The target is MmeI, a type IIL restriction-modification enzyme from Limosilactobacillus.

Target sequence: IASDALLVLPNANLFIFGLLNSSVHNSWMRTVCGRLKSDYRYSSSIYSNLPWPDNITDEQRHKVESTAKEIIDARKLYPNASLADLYNPLTMPIELRKAHNKNDKVILKLYGLKPSTMEHDIVKNLFTRYHKMMSK

Starting minibinder sequence: QSEEEEEFASGLVRFLSSAGYGGEDMSTQDILENLENEDFRKMVKKELRKAIKALEKQLKESSSDEDREVLEEEIAMYRNLLAFVERQ

The two are predicted to dock like this:
Amino acid sequence: IASDALLVLPNANLFIFGLLNSSVHNSWMRTVCGRLKSDYRYSSSIYSNLPWPDNITDEQRHKVESTAKEIIDARKLYPNASLADLYNPLTMPIELRKAHNKNDKVILKLYGLKPSTMEHDIVKNLFTRYHKMMSK
Amino acid sequence: QSEEEEEFASGLVRFLSSAGYGGEDMSTQDILENLENEDFRKMVKKELRKAIKALEKQLKESSSDEDREVLEEEIAMYRNLLAFVERQ
Repeated sequence: IASDALLVLPNANLFIFGLLNSSVHNSWMRTVCGRLKSDYRYSSSIYSNLPWPDNITDEQRHKVESTAKEIIDARKLYPNASLADLYNPLTMPIELRKAHNKNDKVILKLYGLKPSTMEHDIVKNLFTRYHKMMSK
Repeated sequence: QSEEEEEFASGLVRFLSSAGYGGEDMSTQDILENLENEDFRKMVKKELRKAIKALEKQLKESSSDEDREVLEEEIAMYRNLLAFVERQ
């Protein structure tokens, strides 16, 4: 039903949703939170400055929007489950795992990274991009 | 070795946070320090074994090759984390 679809769409920007719910974003947040605790010069504004992939094409944008929608649709299969239950390793449904795996691979490709890229190398890539952003 | 330890610690942060243990700011350094504690190691191993068992049940009940591949990859990841904790 069209009205139900409108009610369950997160914000107007599925692309942002896919990026923020990706392993890339989570790797950044984990790393930045650690740096905030140990470095007084790293303010909360750093976590809001996730480095963006360059030159996103319309095709790439639509692909992310598609995988982001799959995450939302997978969550909807379990309307009575809490987010904590959906993301608990013991109870996470296969549909949600698959949707996240697809989205993660699509986002990694936007950064020029392989699906098998380890978190350490993801973080290296993001800091390289962050430093370019800050140096003008 | 230090980079390898941080990679496993990051995986443990993700695992424990999603299992409900890391509602606070838990860092990779916090994990590495806590792994020196025998009771913490026992708890982490127990939770990893429970997650692996739950995934193995889903794998056995799976009806598609795609689903099985996803589940097998996740099981392998948790087994690697478990082996890391067992070496501590």

Every structure and every effect on binding described here is inferred by computation, not observed in an experiment.

## Mutant 1

What do Glu3Pro and Ser18Leu, both in the binder's first helix, do to the starting design?

Predicted affinity is higher, and this mutant becomes the incumbent, the best design so far. The partners stay the same: position 3 rests against the target's His120, and position 18 against its Pro89. Leucine plausibly covers the nonpolar proline ring better than serine, and proline is often tolerated at the start of a helix, but either mutation could be responsible.

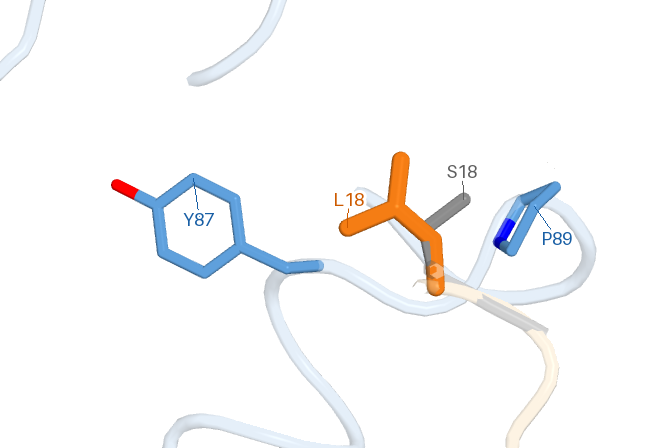
Ser18Leu beside the target's Tyr87 and Pro89, with the old side chain gray, the new one orange and target residues blue. Here and below, any dashes link polar atoms that lie close in one sampled model; the text counts only contacts that most of the models share.

## Mutant 2

How does shortening a helix 1 side chain with Glu7Asp compare with the incumbent?

It is predicted to boost binding greatly, and is carried forward. Glu7 lay against the target's Met118 and Glu119, hydrogen bonding to the backbone of Glu119 and His120. Asp7 lies against Glu119 and His120, keeps the His120 backbone bond and adds one to the histidine side chain. That fit seems to outweigh the nearby negative charge of Glu119.

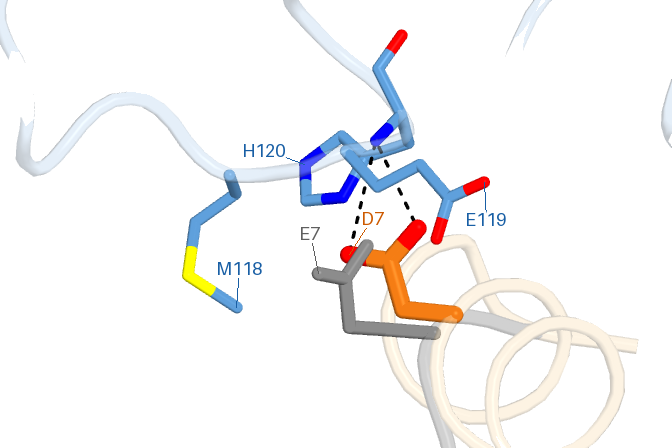
Glu7Asp with the target's Met118, Glu119 and His120.

## Mutant 3

What follows from Ala54Val in helix 3?

Predicted affinity is lower, so the incumbent stays. Alanine and valine both touch the target's Leu90, and the mutant even gains contacts elsewhere, including a salt bridge from binder Glu73 to target Lys105. The contacts do not explain the loss; perhaps branched valine suits this helical position less well.

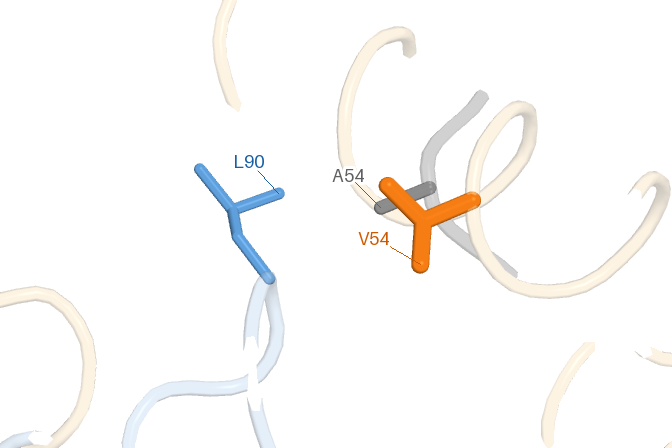
Ala54Val next to the target's Leu90.

## Mutant 4

What is the effect of Asp7Ser in helix 1 together with Glu66Met in helix 4?

The pair is expected to hurt badly, and no reliable complex emerges. In the incumbent, Asp7 hydrogen bonds to the target's His120, and Glu66 forms a salt bridge with its Lys98. Serine may not reproduce those bonds and methionine has no charge, but their effects cannot be separated.

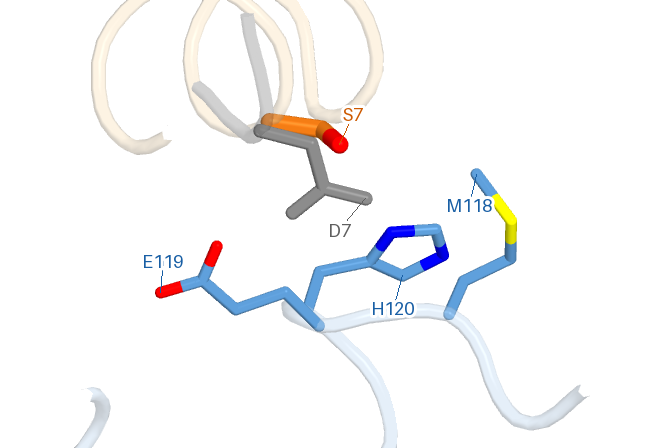
Asp7Ser drawn on the incumbent's pose, with the target's Met118, Glu119 and His120.

## Mutant 5

How does the binder fare with Ser27Thr, in the loop before helix 2, and Asp67Ala, in helix 4?

Predicted affinity is far lower, with the binder's placement left uncertain. Ser27 only grazes the target's Gly34 and Lys37, whereas Asp67 rests against its Ile94 and pairs with its Lys98. Losing that salt bridge is the likelier cause, though this mutant alone cannot show it.

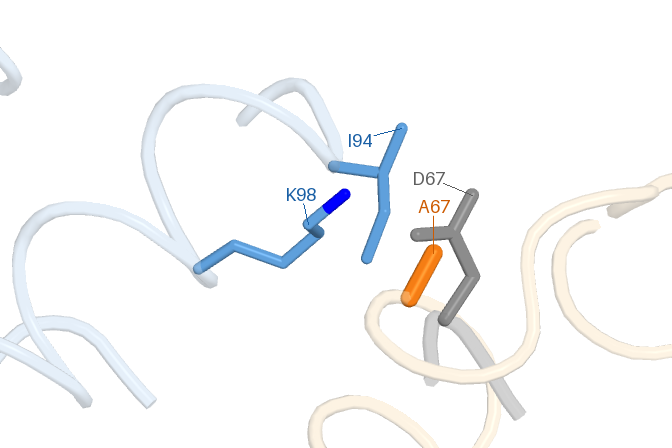
Asp67Ala drawn on the incumbent's pose, near the target's Ile94 and Lys98.

## Mutant 6

What happens with Arg14Lys in helix 1 and Glu74Gln in helix 4?

They are predicted to impair binding severely, leaving no trustworthy pose. Arg14 lies along the target's Arg30 despite their like charges, and Glu74 makes a salt bridge with its Arg97. Lysine keeps the charge but lacks arginine's flat end group, while glutamine keeps the shape but lacks the charge. Either difference might matter.

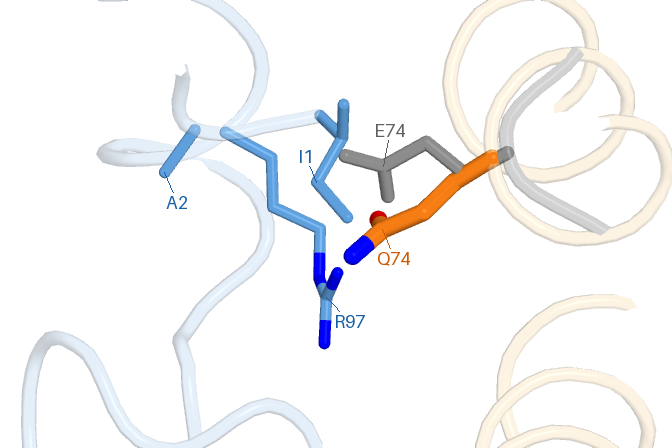
Glu74Gln drawn on the incumbent's pose, with the target's Ile1, Ala2 and Arg97.

## Mutant 7

What does Asp67Ala do on its own?

Predicted affinity is again far lower, and the binder finds no dependable position. This mutation is therefore enough to account for mutant 5. Alanine cannot pair with the target's Lys98 and offers less surface to its Ile94, which suggests that these contacts help anchor helix 4.

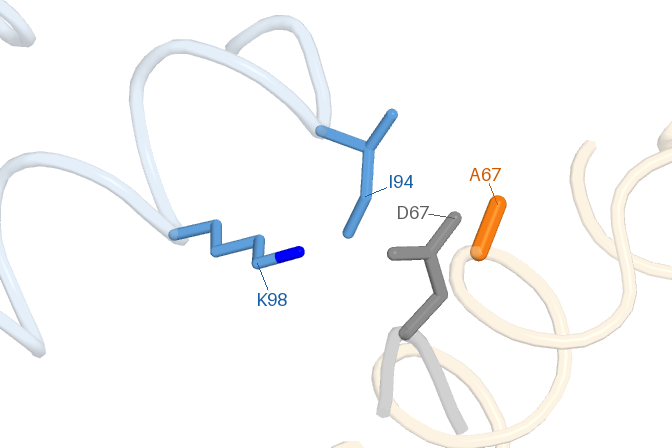
Asp67Ala with the target's Ile94 and Lys98.

## Mutant 8

And what of Asp67Glu, which lengthens the side chain and keeps its charge?

This too is predicted to diminish binding sharply, with no convincing complex. Negative charge alone is thus insufficient. Since both a shorter and a longer residue fare poorly, aspartate probably has just the reach needed to meet the target's Lys98 while fitting beside its Ile94.

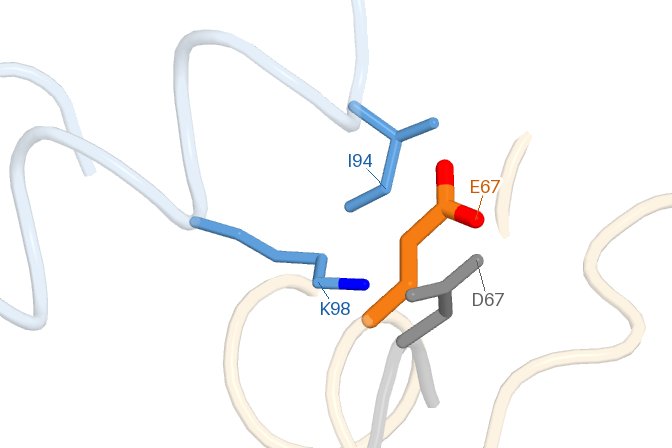
Asp67Glu drawn on the incumbent's pose, beside the target's Ile94 and Lys98.

## Mutant 9

How do the neighboring helix 1 mutations Arg14Phe and Phe15Asp turn out?

They are expected to hurt a great deal, and the docking becomes uncertain. Phe14 would remove the like charge next to the target's Arg30, but Asp15 replaces an aromatic ring that sat against its Pro89. A carboxylate is probably a poor partner for that nonpolar surface, although neither mutation is tested alone.

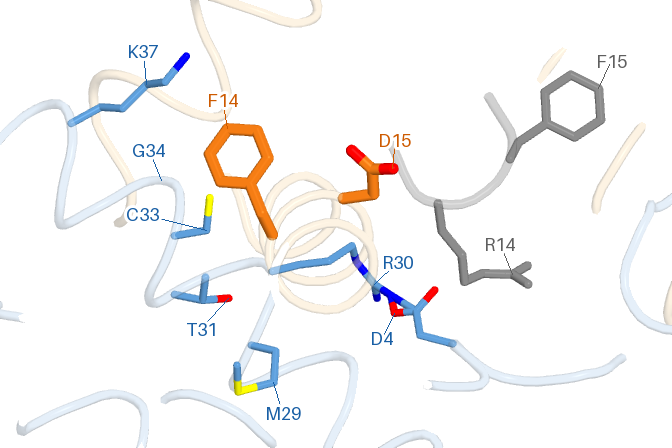
Arg14Phe and Phe15Asp drawn on the incumbent's pose, with target residues including Arg30, Cys33, Gly34 and Lys37.

## Mutant 10

What comes of pairing Asp7Thr in helix 1 with Gln58Leu in helix 3?

Predicted affinity is much lower, and no arrangement of the two proteins is credible. In the incumbent, Asp7 hydrogen bonds to the target's His120, and Gln58 to the backbone of its Met92. Threonine changes the shape and charge at one site, and leucine's side chain cannot hydrogen bond at the other, so both are suspects.

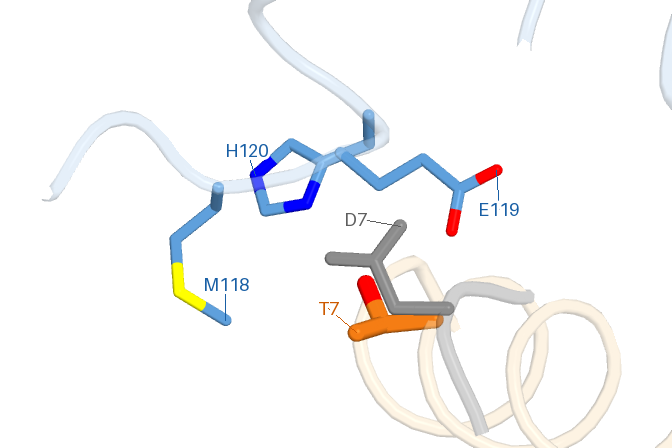
Asp7Thr drawn on the incumbent's pose, near the target's Met118, Glu119 and His120.

## Mutant 11

Where do Ala54Leu in helix 3 and Glu66His in helix 4 leave the design?

The combination is predicted to impair binding heavily and gives no reliable pose. Leucine may crowd the target's Leu90, which Ala54 touches, and mostly neutral histidine is unlikely to replace Glu66's salt bridge to the target's Lys98. Both readings agree with earlier mutants, but neither is isolated here.

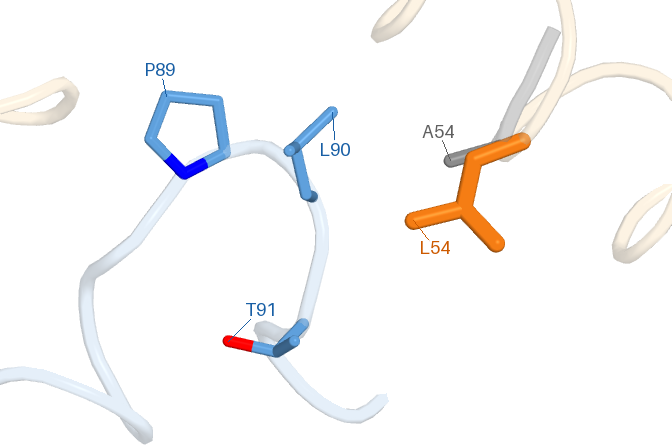
Ala54Leu drawn on the incumbent's pose, with the target's Pro89, Leu90 and Thr91.

## Mutant 12

What is the result of Leu71Ala in helix 4?

Predicted affinity is far lower, and the binder cannot be placed with confidence. Leu71 makes a hydrophobic contact with the target's Ile94. Cutting it back to a methyl group probably leaves a gap there and may also loosen the binder's own helical packing.

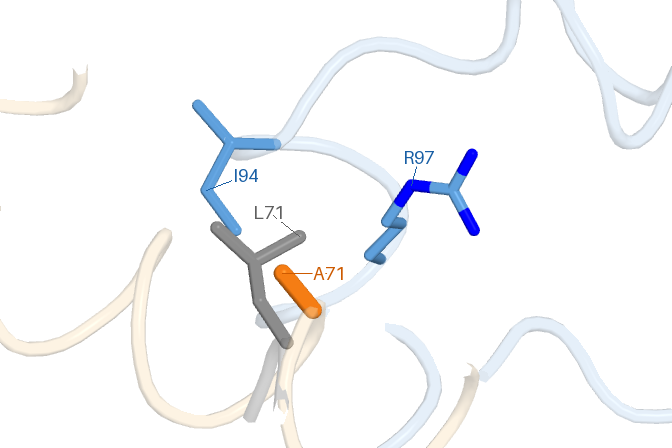
Leu71Ala drawn on the incumbent's pose, near the target's Ile94 and Arg97.

## Mutant 13

How do Val13Ile in helix 1 and Leu71Val in helix 4 compare with the incumbent?

They are predicted to diminish binding. Position 13 still touches the target's Arg30, and position 71 its Ile94. Elsewhere, binder Gln58 gains a hydrogen bond to target Arg97, while binder Asp30 loses its salt bridge to target Lys37. Valine may fill Leu71's space only partly, which would fit a milder loss than with alanine, but Ile13 could also contribute.

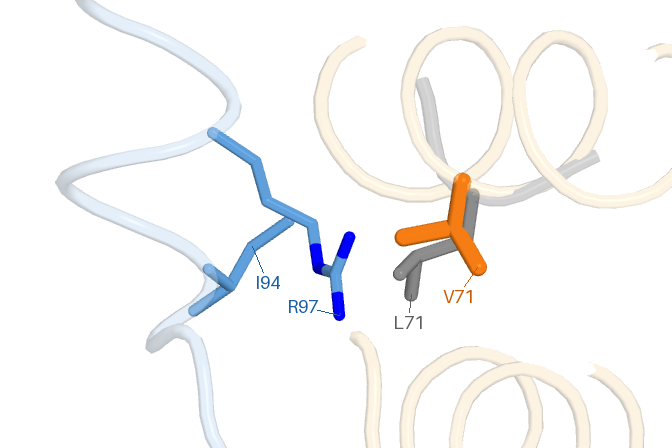
Leu71Val with the target's Ile94 and Arg97.

## Mutant 14

What do Leu18Ile in helix 1 and Glu74Met in helix 4 do together?

Predicted affinity is much lower, with no well-defined complex. Isoleucine reshapes the side chain that meets the target's Pro89, and methionine cannot form Glu74's salt bridge with its Arg97. As in mutant 6, a large loss accompanies the removal of this charge, though each time another mutation is present.

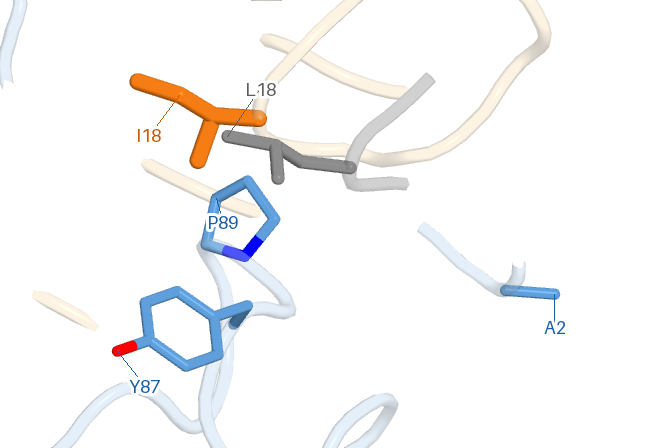
Leu18Ile with the target's Ala2, Tyr87 and Pro89.

## Mutant 15

What happens when Arg14Ile in helix 1 accompanies the loop mutation Ser27Thr?

This mutant is expected to hurt considerably. Ile14 still touches the target's Arg30, without the like charge, but binder Val13 loses its contact with that residue. Thr27 makes no lasting contact where serine brushed the target's Gly34 and Lys37. Relieving an apparent repulsion does not guarantee a gain, and arginine's long, flat side chain may matter more than its charge.

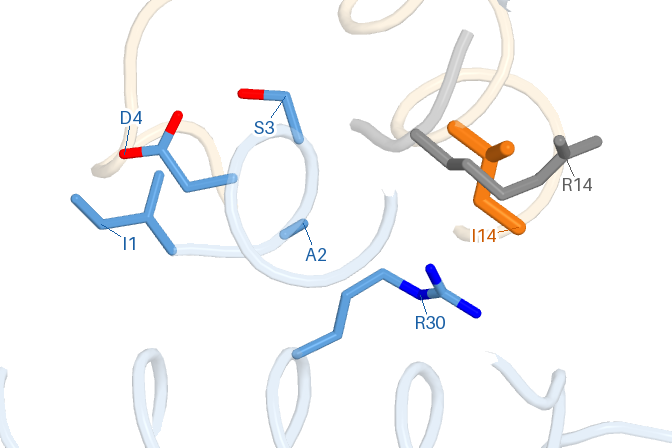
Arg14Ile with target residues including Asp4 and Arg30.

## Mutant 16

How does Val70Glu in helix 4 affect the design?

It is predicted to impair binding greatly, and the pose becomes unreliable. Val70 nestles against the target's Ile94, Arg97 and Lys98. Those positive neighbors might seem to invite an acid, but valine probably fits against Ile94 and their nonpolar stems, where a charge would be costly to bury.

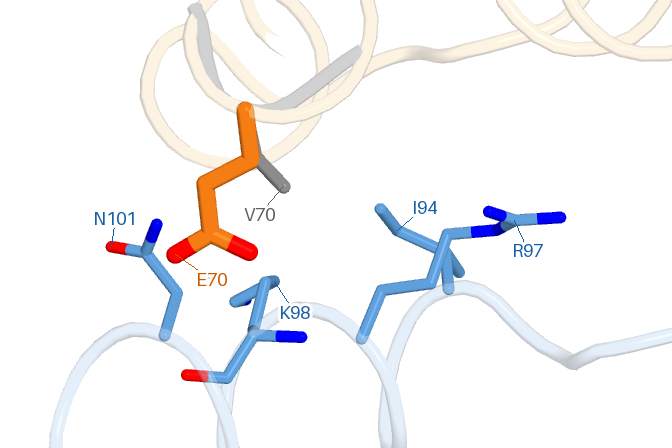
Val70Glu drawn on the incumbent's pose, among the target's Ile94, Arg97, Lys98 and Asn101.

## Mutant 17

What is the outcome of Ser27Thr combined with Thr28Ala, at the start of helix 2?

The pair is predicted to improve binding, and this mutant becomes the incumbent. Thr27 settles against the target's Gly34, which serine only skimmed, and binder Gln58 gains a hydrogen bond to target Arg97. Position 28 has no persistent target contact before or after. Alanine may help position the loop, since Thr27 lacked its contact in mutant 15, but the credit belongs to the pair.

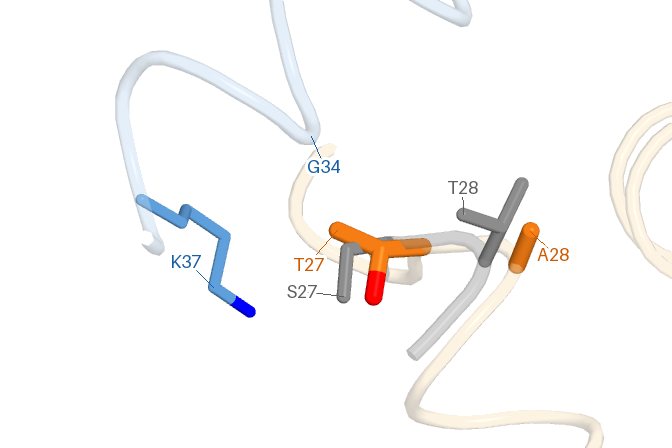
Ser27Thr and Thr28Ala with the target's Gly34 and Lys37.

## Mutant 18

What does Ala19Glu in helix 1 do to the new incumbent?

Predicted affinity is far lower. Ala19 lightly touches the target's Asn88 and Pro89, whereas Glu19 presses against Pro89. Elsewhere, hydrogen bonds from binder Gln58 and Glu73 to target Arg97 and Asn101 disappear. A larger, charged residue beside the proline may nudge the binder out of alignment.

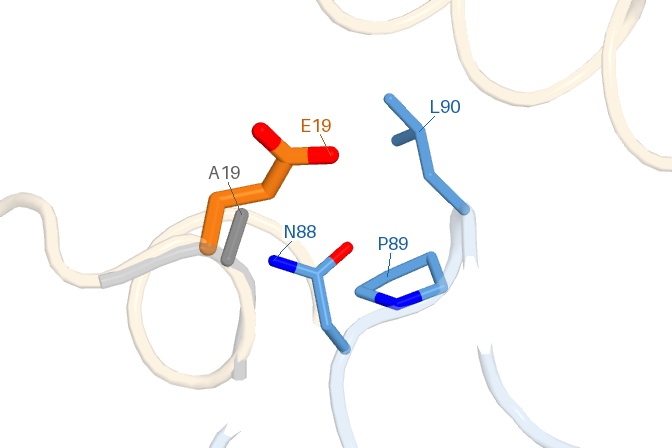
Ala19Glu with the target's Asn88, Pro89 and Leu90.

## Mutant 19

How do Asp7Glu and Val13Glu, both in helix 1, fare?

They are predicted to diminish binding substantially. Glu7 shifts toward the target's Met118 and loses the hydrogen bonds to its His120, undoing the change made in mutant 2. Glu13 forms no salt bridge with the target's Arg30 and hardly reaches it, unlike valine. The binder's Thr27 and Asp30 also lose their contacts with target Gly34 and Lys37. Mutant 2 implicates position 7, but Glu13 may add to the loss.

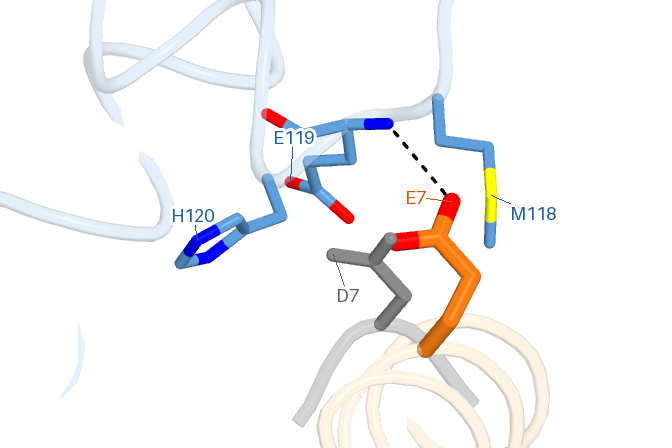
Asp7Glu with the target's Met118, Glu119 and His120.

## What the target wants

The best design overall is mutant 17, which carries Glu3Pro, Glu7Asp, Ser18Leu, Ser27Thr and Thr28Ala. Its predicted affinity is far higher than the starting design's, and its interface is modelled with confidence.

Final sequence: QSPEEEDFASGLVRFLSLAGYGGEDMTAQDILENLENEDFRKMVKKELRKAIKALEKQLKESSSDEDREVLEEEIAMYRNLLAFVERQ

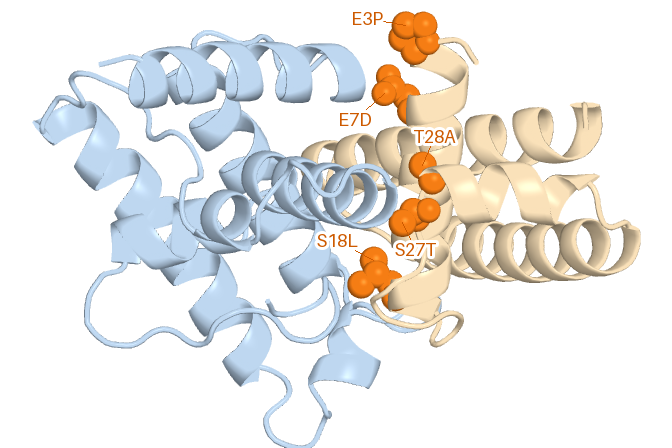
The final complex, with the target pale blue, the binder pale orange and side chains that differ from the start as orange spheres.

The predictions most clearly favor short acids at two binder positions: Asp7, which hydrogen bonds to the target's His120, and Asp67, which pairs with its Lys98. Glutamate is a much poorer substitute at both. Hydrophobic Val70 and Leu71 also appear to carry the interface, against the target helix bearing Ile94, Arg97 and Lys98, while small Ala19 and Ala54 suit the target's Pro89 and Leu90.

With less certainty, because the evidence comes from paired mutations, the predictions favor acidic Glu66 and Glu74 opposite the target's Lys98 and Arg97, and nonpolar Phe15 and Leu18 over its Pro89. The same caution applies to Val13 and Arg14 along the target's Arg30, Gln58 as a hydrogen-bonding partner for its Met92 and Arg97, and Thr27, accompanied by Ala28, at its Gly34.

They argue against changing the length of either aspartate, removing the salt-bridging acids of helix 4, shrinking Leu71, enlarging Ala54, or placing glutamate at position 19 or 70. On this target, a side chain's modelled fit matters as much as its charge.